We start with an 87-residue helical minibinder that lays its third helix across a helix and neighbouring loops of its target, a methylated-DNA-[protein]-cysteine S-methyltransferase DNA binding domain-containing protein from Candidatus Roizmanbacteria.

Here is the target: MKNEKEVEKQLLKLLEHIPKGKVTTYKILAEELNINNARFVGKMLHKNERPDMFPCHRVVRSDGSIAEGYAFGGRAAQIVLLKKEGVPFKASRVDISKALCILKHY

And here is the starting binder: MSVKEQMYKYFEEFKEAEKSGENSKEKMIKVGEKMLDYLMKQDPKIRKKIEKGHAEIQLKLLEGDLSKKELKEIVKEMEELLEKQFN

Backbone model:
Amino acid sequence: MKNEKEVEKQLLKLLEHIPKGKVTTYKILAEELNINNARFVGKMLHKNERPDMFPCHRVVRSDGSIAEGYAFGGRAAQIVLLKKEGVPFKASRVDISKALCILKHY
Amino acid sequence: MSVKEQMYKYFEEFKEAEKSGENSKEKMIKVGEKMLDYLMKQDPKIRKKIEKGHAEIQLKLLEGDLSKKELKEIVKEMEELLEKQFN
């Protein structure tokens, strides 16, 4: 069983690989980290002290909806950042079919 | 320049964008982007404290089909936000 600090390091490395204009989901990150609980991913993202380096704003729900609790300005800030980066939206949700980033362990 | 001074300098640009008449909304959006970009570079504690209000204003500009009166109200909203944040 991985300790929390090691999982957090792995999470930050995964975030670095999400390019501008793309997103991933809490579910995909949980799967990549081998944890059962996508809410725990959200908790770890709230601990991110370097959002300039580790783009936690690029993490959305599987249906493309934006969580309320983005740590650096809430839902509005996350939406504004994603739109500025060119992430496609369908109404209020990210268009996952176009925006999803393929994450790999390597 | 202090965070307060820089944000008030951007607010002067924001007011001038609203007064310009032609493409006021688009110009205000550009200034709001500068303000949010500046805030992203600040200490996370400062950013967590003040970014939400600015992001909400920016989202109104991006999503709204806004009248001239509504753009003036947004300038007033920004002024009140800055006063709350820095005074």
């Amino acid at each position: 069983m991985k300790n929390e600090k090691e999982v957090e390091k792995q999470l930050l490395k995964l975030l670095e690989h999400i390019p501008k204009g793309k997103v991933t989901t809490y579910k995909i990150l949980a799967e990549e980290l081998n944890i059962n609980n996508a809410r725990f991913v959200g908790k770890m993202l709230h601990k991110n002290e370097r959002p300039d380096m580790f783009p936690c704003h690029r993490v959305v729900r599987s249906d493309g909806s934006i969580a309320e609790g983005y740590a650096f300005g809430g839902r509005a800030a996350q939406i504004v950042l994603l739109k500025k980066e060119g992430v496609p939206f369908k109404a209020s949700r990210v268009d996952i079919s176009k925006a999803l980033c393929i994450l790999k362990h390597y | 320049m202090s965070v307060k001074e820089q944000m008030y300098k951007y607010f002067e640009e924001f007011k001038e964008a609203e007064k310009s008449g032609e493409n006021s909304k688009e110009k205000m959006i550009k200034v709001g982007e500068k303000m949010l970009d500046y805030l992203m570079k600040q200490d996370p504690k400062i950013r967590k404290k003040i970014e939400k209000g600015h992001a909400e204003i920016q989202l109104k500009l991006l999503e709204g089909d806004l009248s001239k009166k509504e753009l003036k109200e947004i300038v007033k909203e920004m002024e009140e936000l800055l006063e709350k944040q820095f005074n």

At one end of that third helix, the binder's R47, K48 and E51 gather around the target's F72, and K52 rests against the target's G73. Further along, the binder's A55, Q58 and L59 cover a nonpolar patch on the target helix, made of A76, A77, I79 and V80. From the binder's second helix, D37 forms a salt bridge with the target's K84.

Every structure and binding effect here is computed, and none is measured. Each candidate edits the best binder so far, which we call the reference, and is compared with it.

We begin with E51G, and predicted affinity hardly moves. The glutamate lies against the target's F72, while glycine makes no lasting contact. Since the whole side chain can go, glutamate seems to add little here. The reference stays.

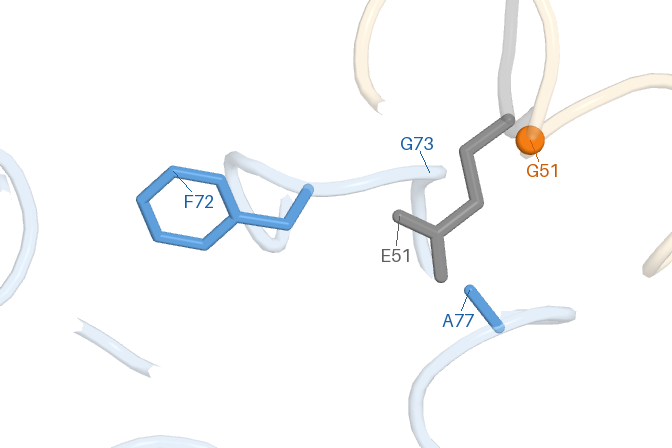
E51G is shown with the old side chain in gray, the new residue in orange and the target's F72, G73 and A77 in blue. Each close-up shows one of several predicted models, with close polar atoms joined by dashes; the description keeps to bonds found in a majority of the models.

With R47I+L59Y, predicted affinity falls sharply. In the reference, R47 touches the target's P51 and F72 and hydrogen-bonds to its Y70, while L59 covers the target's A76, I79 and V80. The candidate cannot be placed reliably, so its contacts are unknown, and either edit could be responsible.

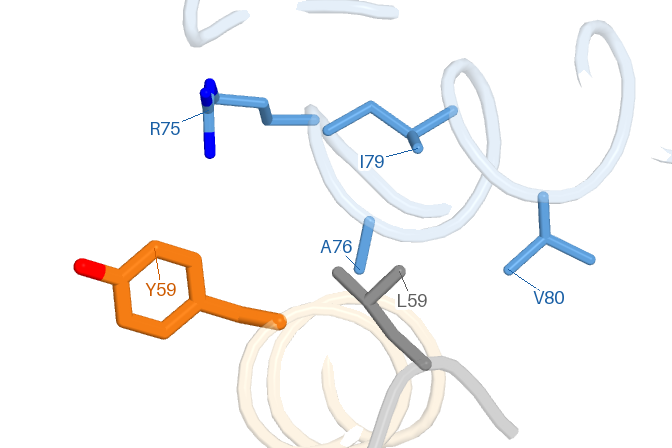
L59Y is overlaid on the reference pose, beside the target's R75, A76, I79 and V80.

R47E alone is expected to be a much weaker binder. Again, no dependable pose emerges. Glutamate is shorter than arginine and opposite in charge, and it plausibly makes a poor neighbour for the rings of the target's P51 and F72.

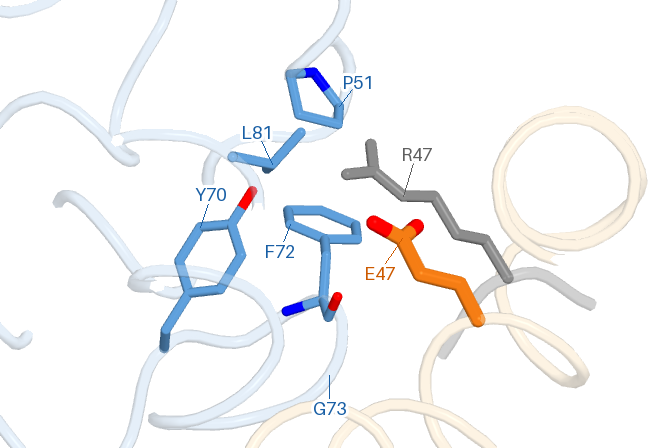
R47E is overlaid on the reference pose, near the target's P51, Y70 and F72.

For D37E+K52T, predicted affinity is lower. One edit lengthens the acid that pairs with the target's K84, and the other puts a short, branched residue where lysine meets the target's G73. The pose is too uncertain to show whether either contact survives.

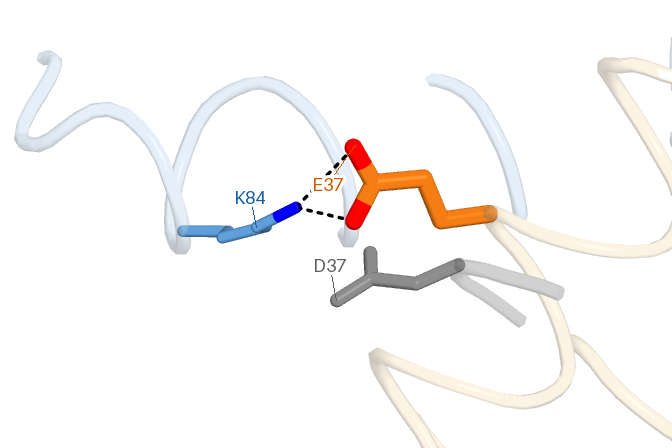
D37E appears with the target's K84.

Now we try E51M, and predicted affinity rises. Methionine keeps the contact with the target's F72 and reaches its G73 too. A flexible, nonpolar chain probably suits an aromatic ring and an exposed glycine better than a carboxylate does, and it supplies packing that glycine at position 51 cannot. This candidate becomes the reference.

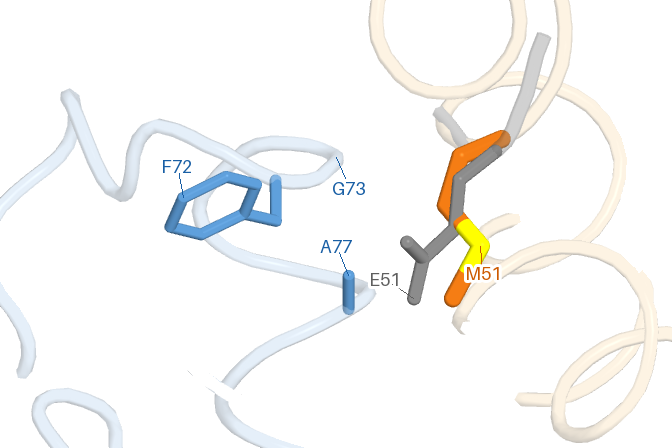
E51M faces the target's F72, G73 and A77.

Adding D37W gives what is expected to be a weaker binder. The salt bridge to the target's K84 disappears, and tryptophan finds no stable partner. The binder's E33 now leans on that lysine, but this apparently does not make up for the lost ion pair.

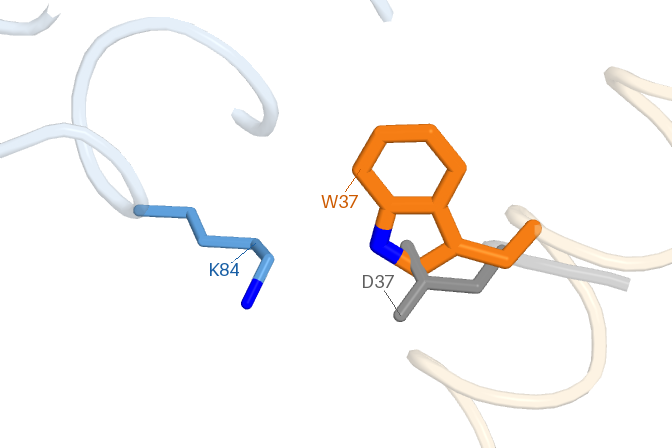
D37W is drawn alongside the target's K84.

L82M leaves predicted affinity about where it is. This position lies in the binder's fourth helix, and neither side chain holds a contact with the target. We keep leucine.

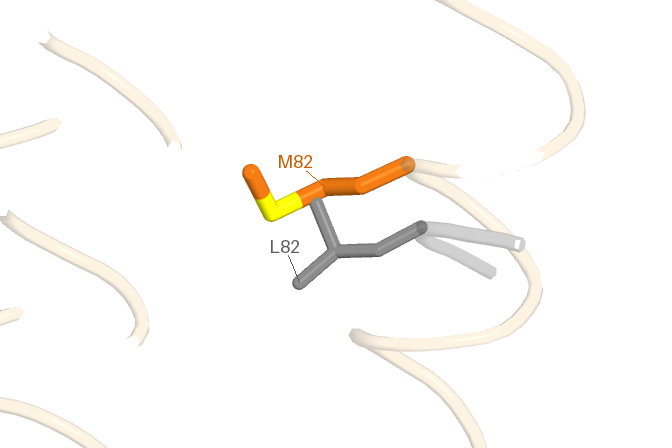
L82M is shown with no target residue near enough to draw.

Q58D+L62R also makes little difference to predicted affinity. Aspartate touches the target's V80 as glutamine does, while position 62 trades that valine for the target's K83. The binder's E33 and L36 pick up the target's K84 and V80, respectively. The added contacts bring no clear gain, and neither edit is kept.

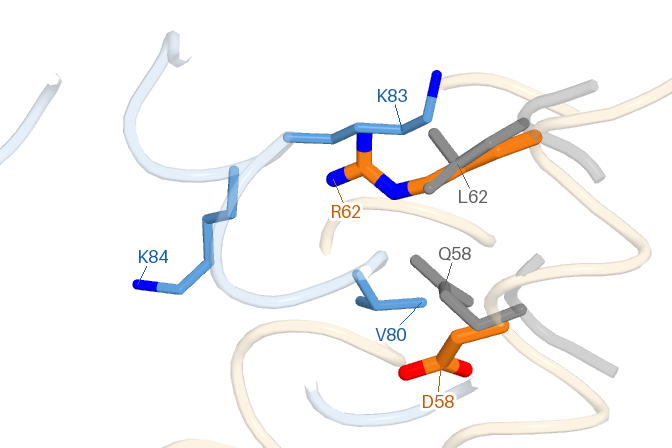
Q58D+L62R appears with the target's V80, K83 and K84.

With A55G, predicted affinity is essentially unchanged. Alanine sits against the target's A76 and A77, whereas glycine only grazes these and V80. The binder's E33 gains the target's K84, but M51 loses the target's G73, and L59 the target's I79. These shifts may cancel out, and the reference stands.

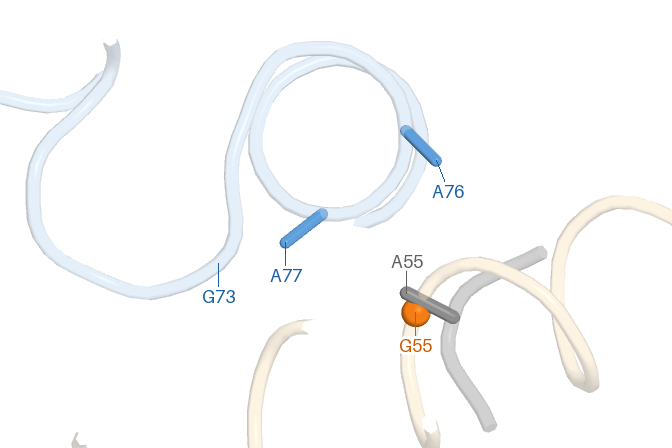
A55G lies opposite the target's G73, A76 and A77.

Next is K52F+Q58L, for which predicted affinity falls. Phenylalanine spans the target's G73 and G74, leucine stays on its V80, and the binder's L36 and E56 gain contacts. However, the binder's M51 comes away from the target's F72 and G73. That loss may outweigh the additions, though we cannot assign it to either edit.

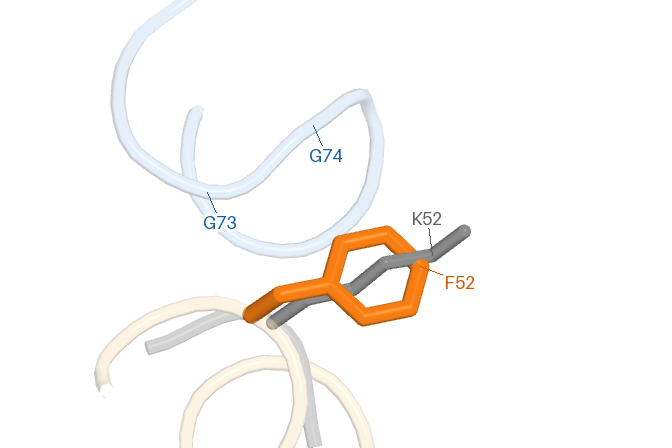
K52F is shown beside the target's G73 and G74.

Taken alone, Q58D holds predicted affinity roughly level. Contact with the target's V80 persists, and the binder's E33, L36 and M40 newly meet the target's K84, V80 and D52, respectively. Once more, extra contacts do not amount to an advantage, so glutamine stays.

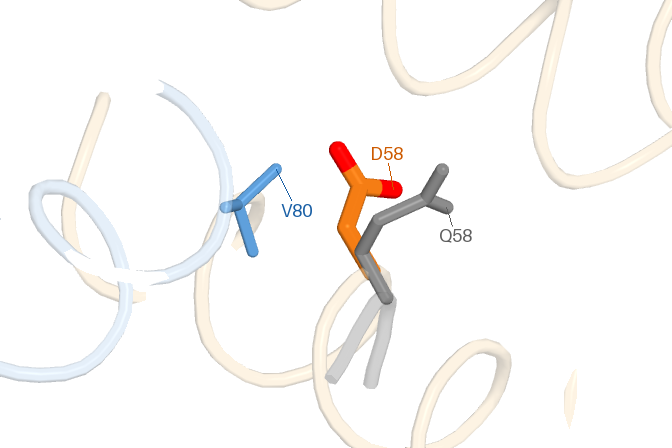
Q58D is drawn with the target's V80.

M51K+A55G is expected to be a far weaker binder. There is no trustworthy pose from which to read new contacts. Because A55G alone is neutral, suspicion falls on the lysine, or on the combination: a charge now replaces the nonpolar group lying against the target's F72 and G73.

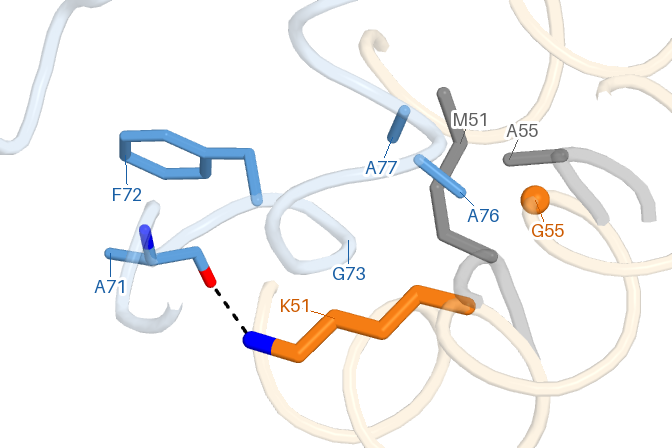
M51K+A55G appears with the target's A71, F72, G73, A76 and A77.

For R47E+L59A, predicted affinity is much lower. The edits replace the arginine on the target's P51 and F72 and trim the leucine covering its A76, I79 and V80, and the binder's placement becomes uncertain. R47E is already damaging in the starting design, so we learn little about L59A itself.

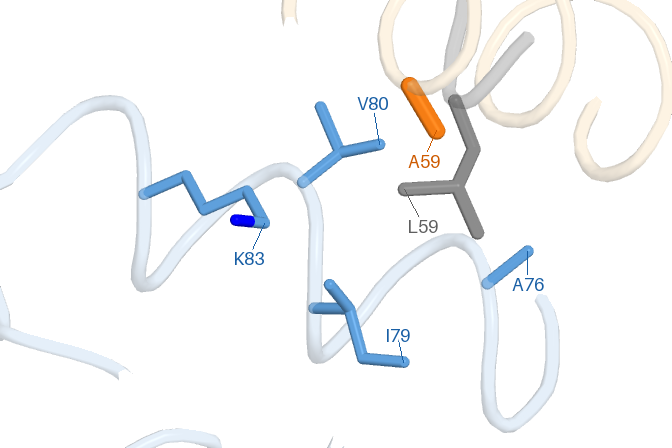
L59A is overlaid on the reference pose, by the target's A76, I79, V80 and K83.

With M51W+Q58L, predicted affinity falls. Tryptophan contacts the target's A77 and L81 in place of its F72 and G73, while leucine remains on its V80. The large ring may not fit where methionine does. But both candidates carrying Q58L fare worse, so that edit may share the blame.

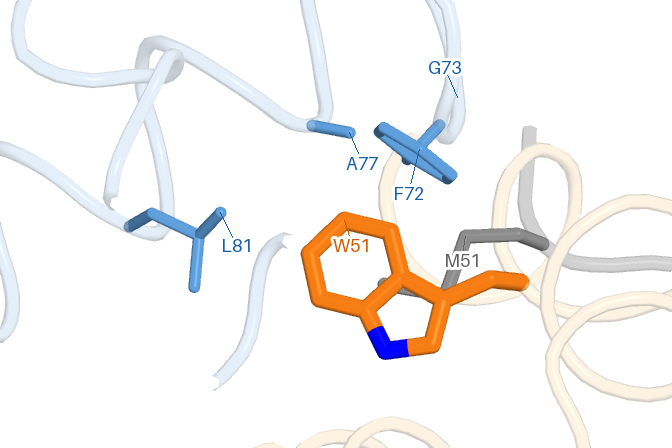
M51W is shown among the target's F72, G73, A77 and L81.

I74L has no appreciable effect on predicted affinity. At this position in the fourth helix, neither isomer steadily engages the target, and the edit is dropped.

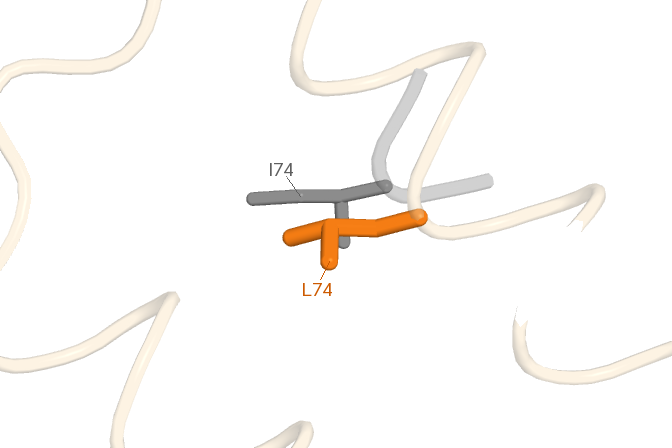
I74L appears without target residues, as none is close enough to draw.

R47T+A55G is expected to be a much stronger binder. Threonine keeps the target's F72 but gives up its P51, and glycine just brushes its A76, A77 and V80. The binder's E33, L36 and K48 gain the target's K84, L81 and A71, respectively, while M51 loses the target's G73 and L62 the target's V80. Two smaller residues may let the helix settle differently, but the contacts do not explain so large a gain. A55G alone is neutral and R47T is never tried alone, so we credit the pair, and both enter the reference.

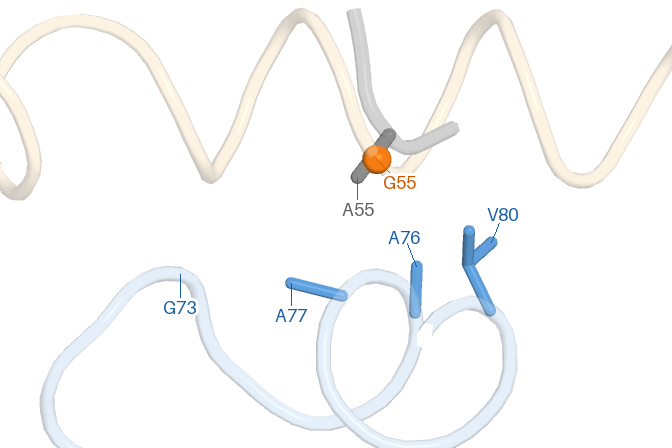
A55G is drawn with the target's G73, A76, A77 and V80.

With L62R+M78K, predicted affinity is higher. Leucine only skims the target's V80 and K83, whereas arginine lies against both, probably helped by its longer chain. Position 78, in the binder's fourth helix, has no lasting target contact before or after. The binder's K48 gains a hydrogen bond to the backbone of the target's H46, M51 recovers the target's G73, and L36 leaves the target's L81. L62R is the edit at the interface, but it brings no gain alongside Q58D, and nothing isolates it. Both edits are kept.

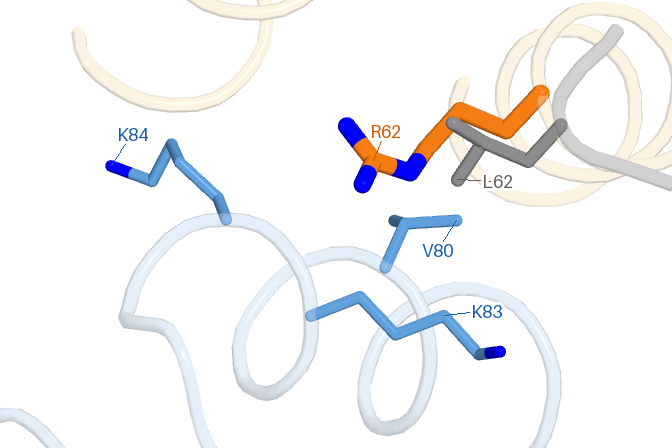
L62R is shown near the target's V80, K83 and K84.

That gives us the best design overall, R47T+E51M+A55G+L62R+M78K, with a confidently modelled interface and a predicted affinity far higher than at the start.

Its sequence is: MSVKEQMYKYFEEFKEAEKSGENSKEKMIKVGEKMLDYLMKQDPKITKKIMKGHGEIQLKLREGDLSKKELKEIVKEKEELLEKQFN

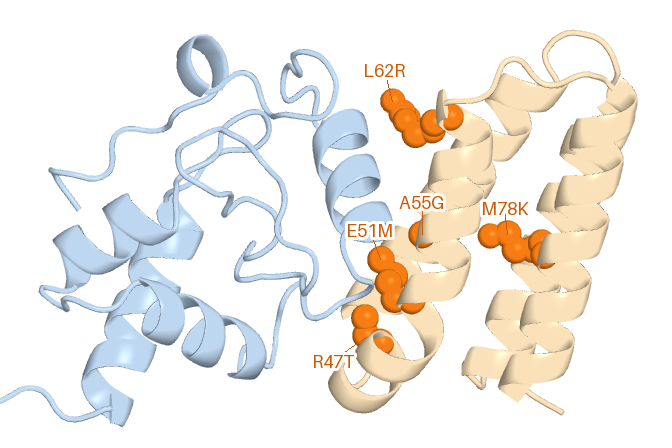
The final complex shows the target in pale blue and the binder in pale orange, with side chains that differ from the start as orange spheres.

So what does this target want from a binder? The predictions favor close packing around the target's F72, supplied here by the binder's M40, T47, K48 and M51. Position 51 does best with flexible, nonpolar methionine, and position 47 with small, uncharged threonine, paired with glycine at 55. The binder's K48 also reaches the target's backbone at H46.

Along the target helix, the favored design keeps the binder's L59 on the target's A76 and V80, flanked by the binder's Q58 and a long R62, the latter arriving together with K78. Acids meet the target's lysines: the binder's D37 and E63 form salt bridges with the target's K84 and K83, respectively.

The predictions argue against glutamate at binder position 47 and against exchanging the acid at 37 for tryptophan. Lysine or tryptophan at 51, leucine at 58 and replacements for L59 are also suspect, although they are seen only in combinations. Conservative swaps in the fourth helix change little, and a longer list of contacts is no guarantee of higher predicted affinity.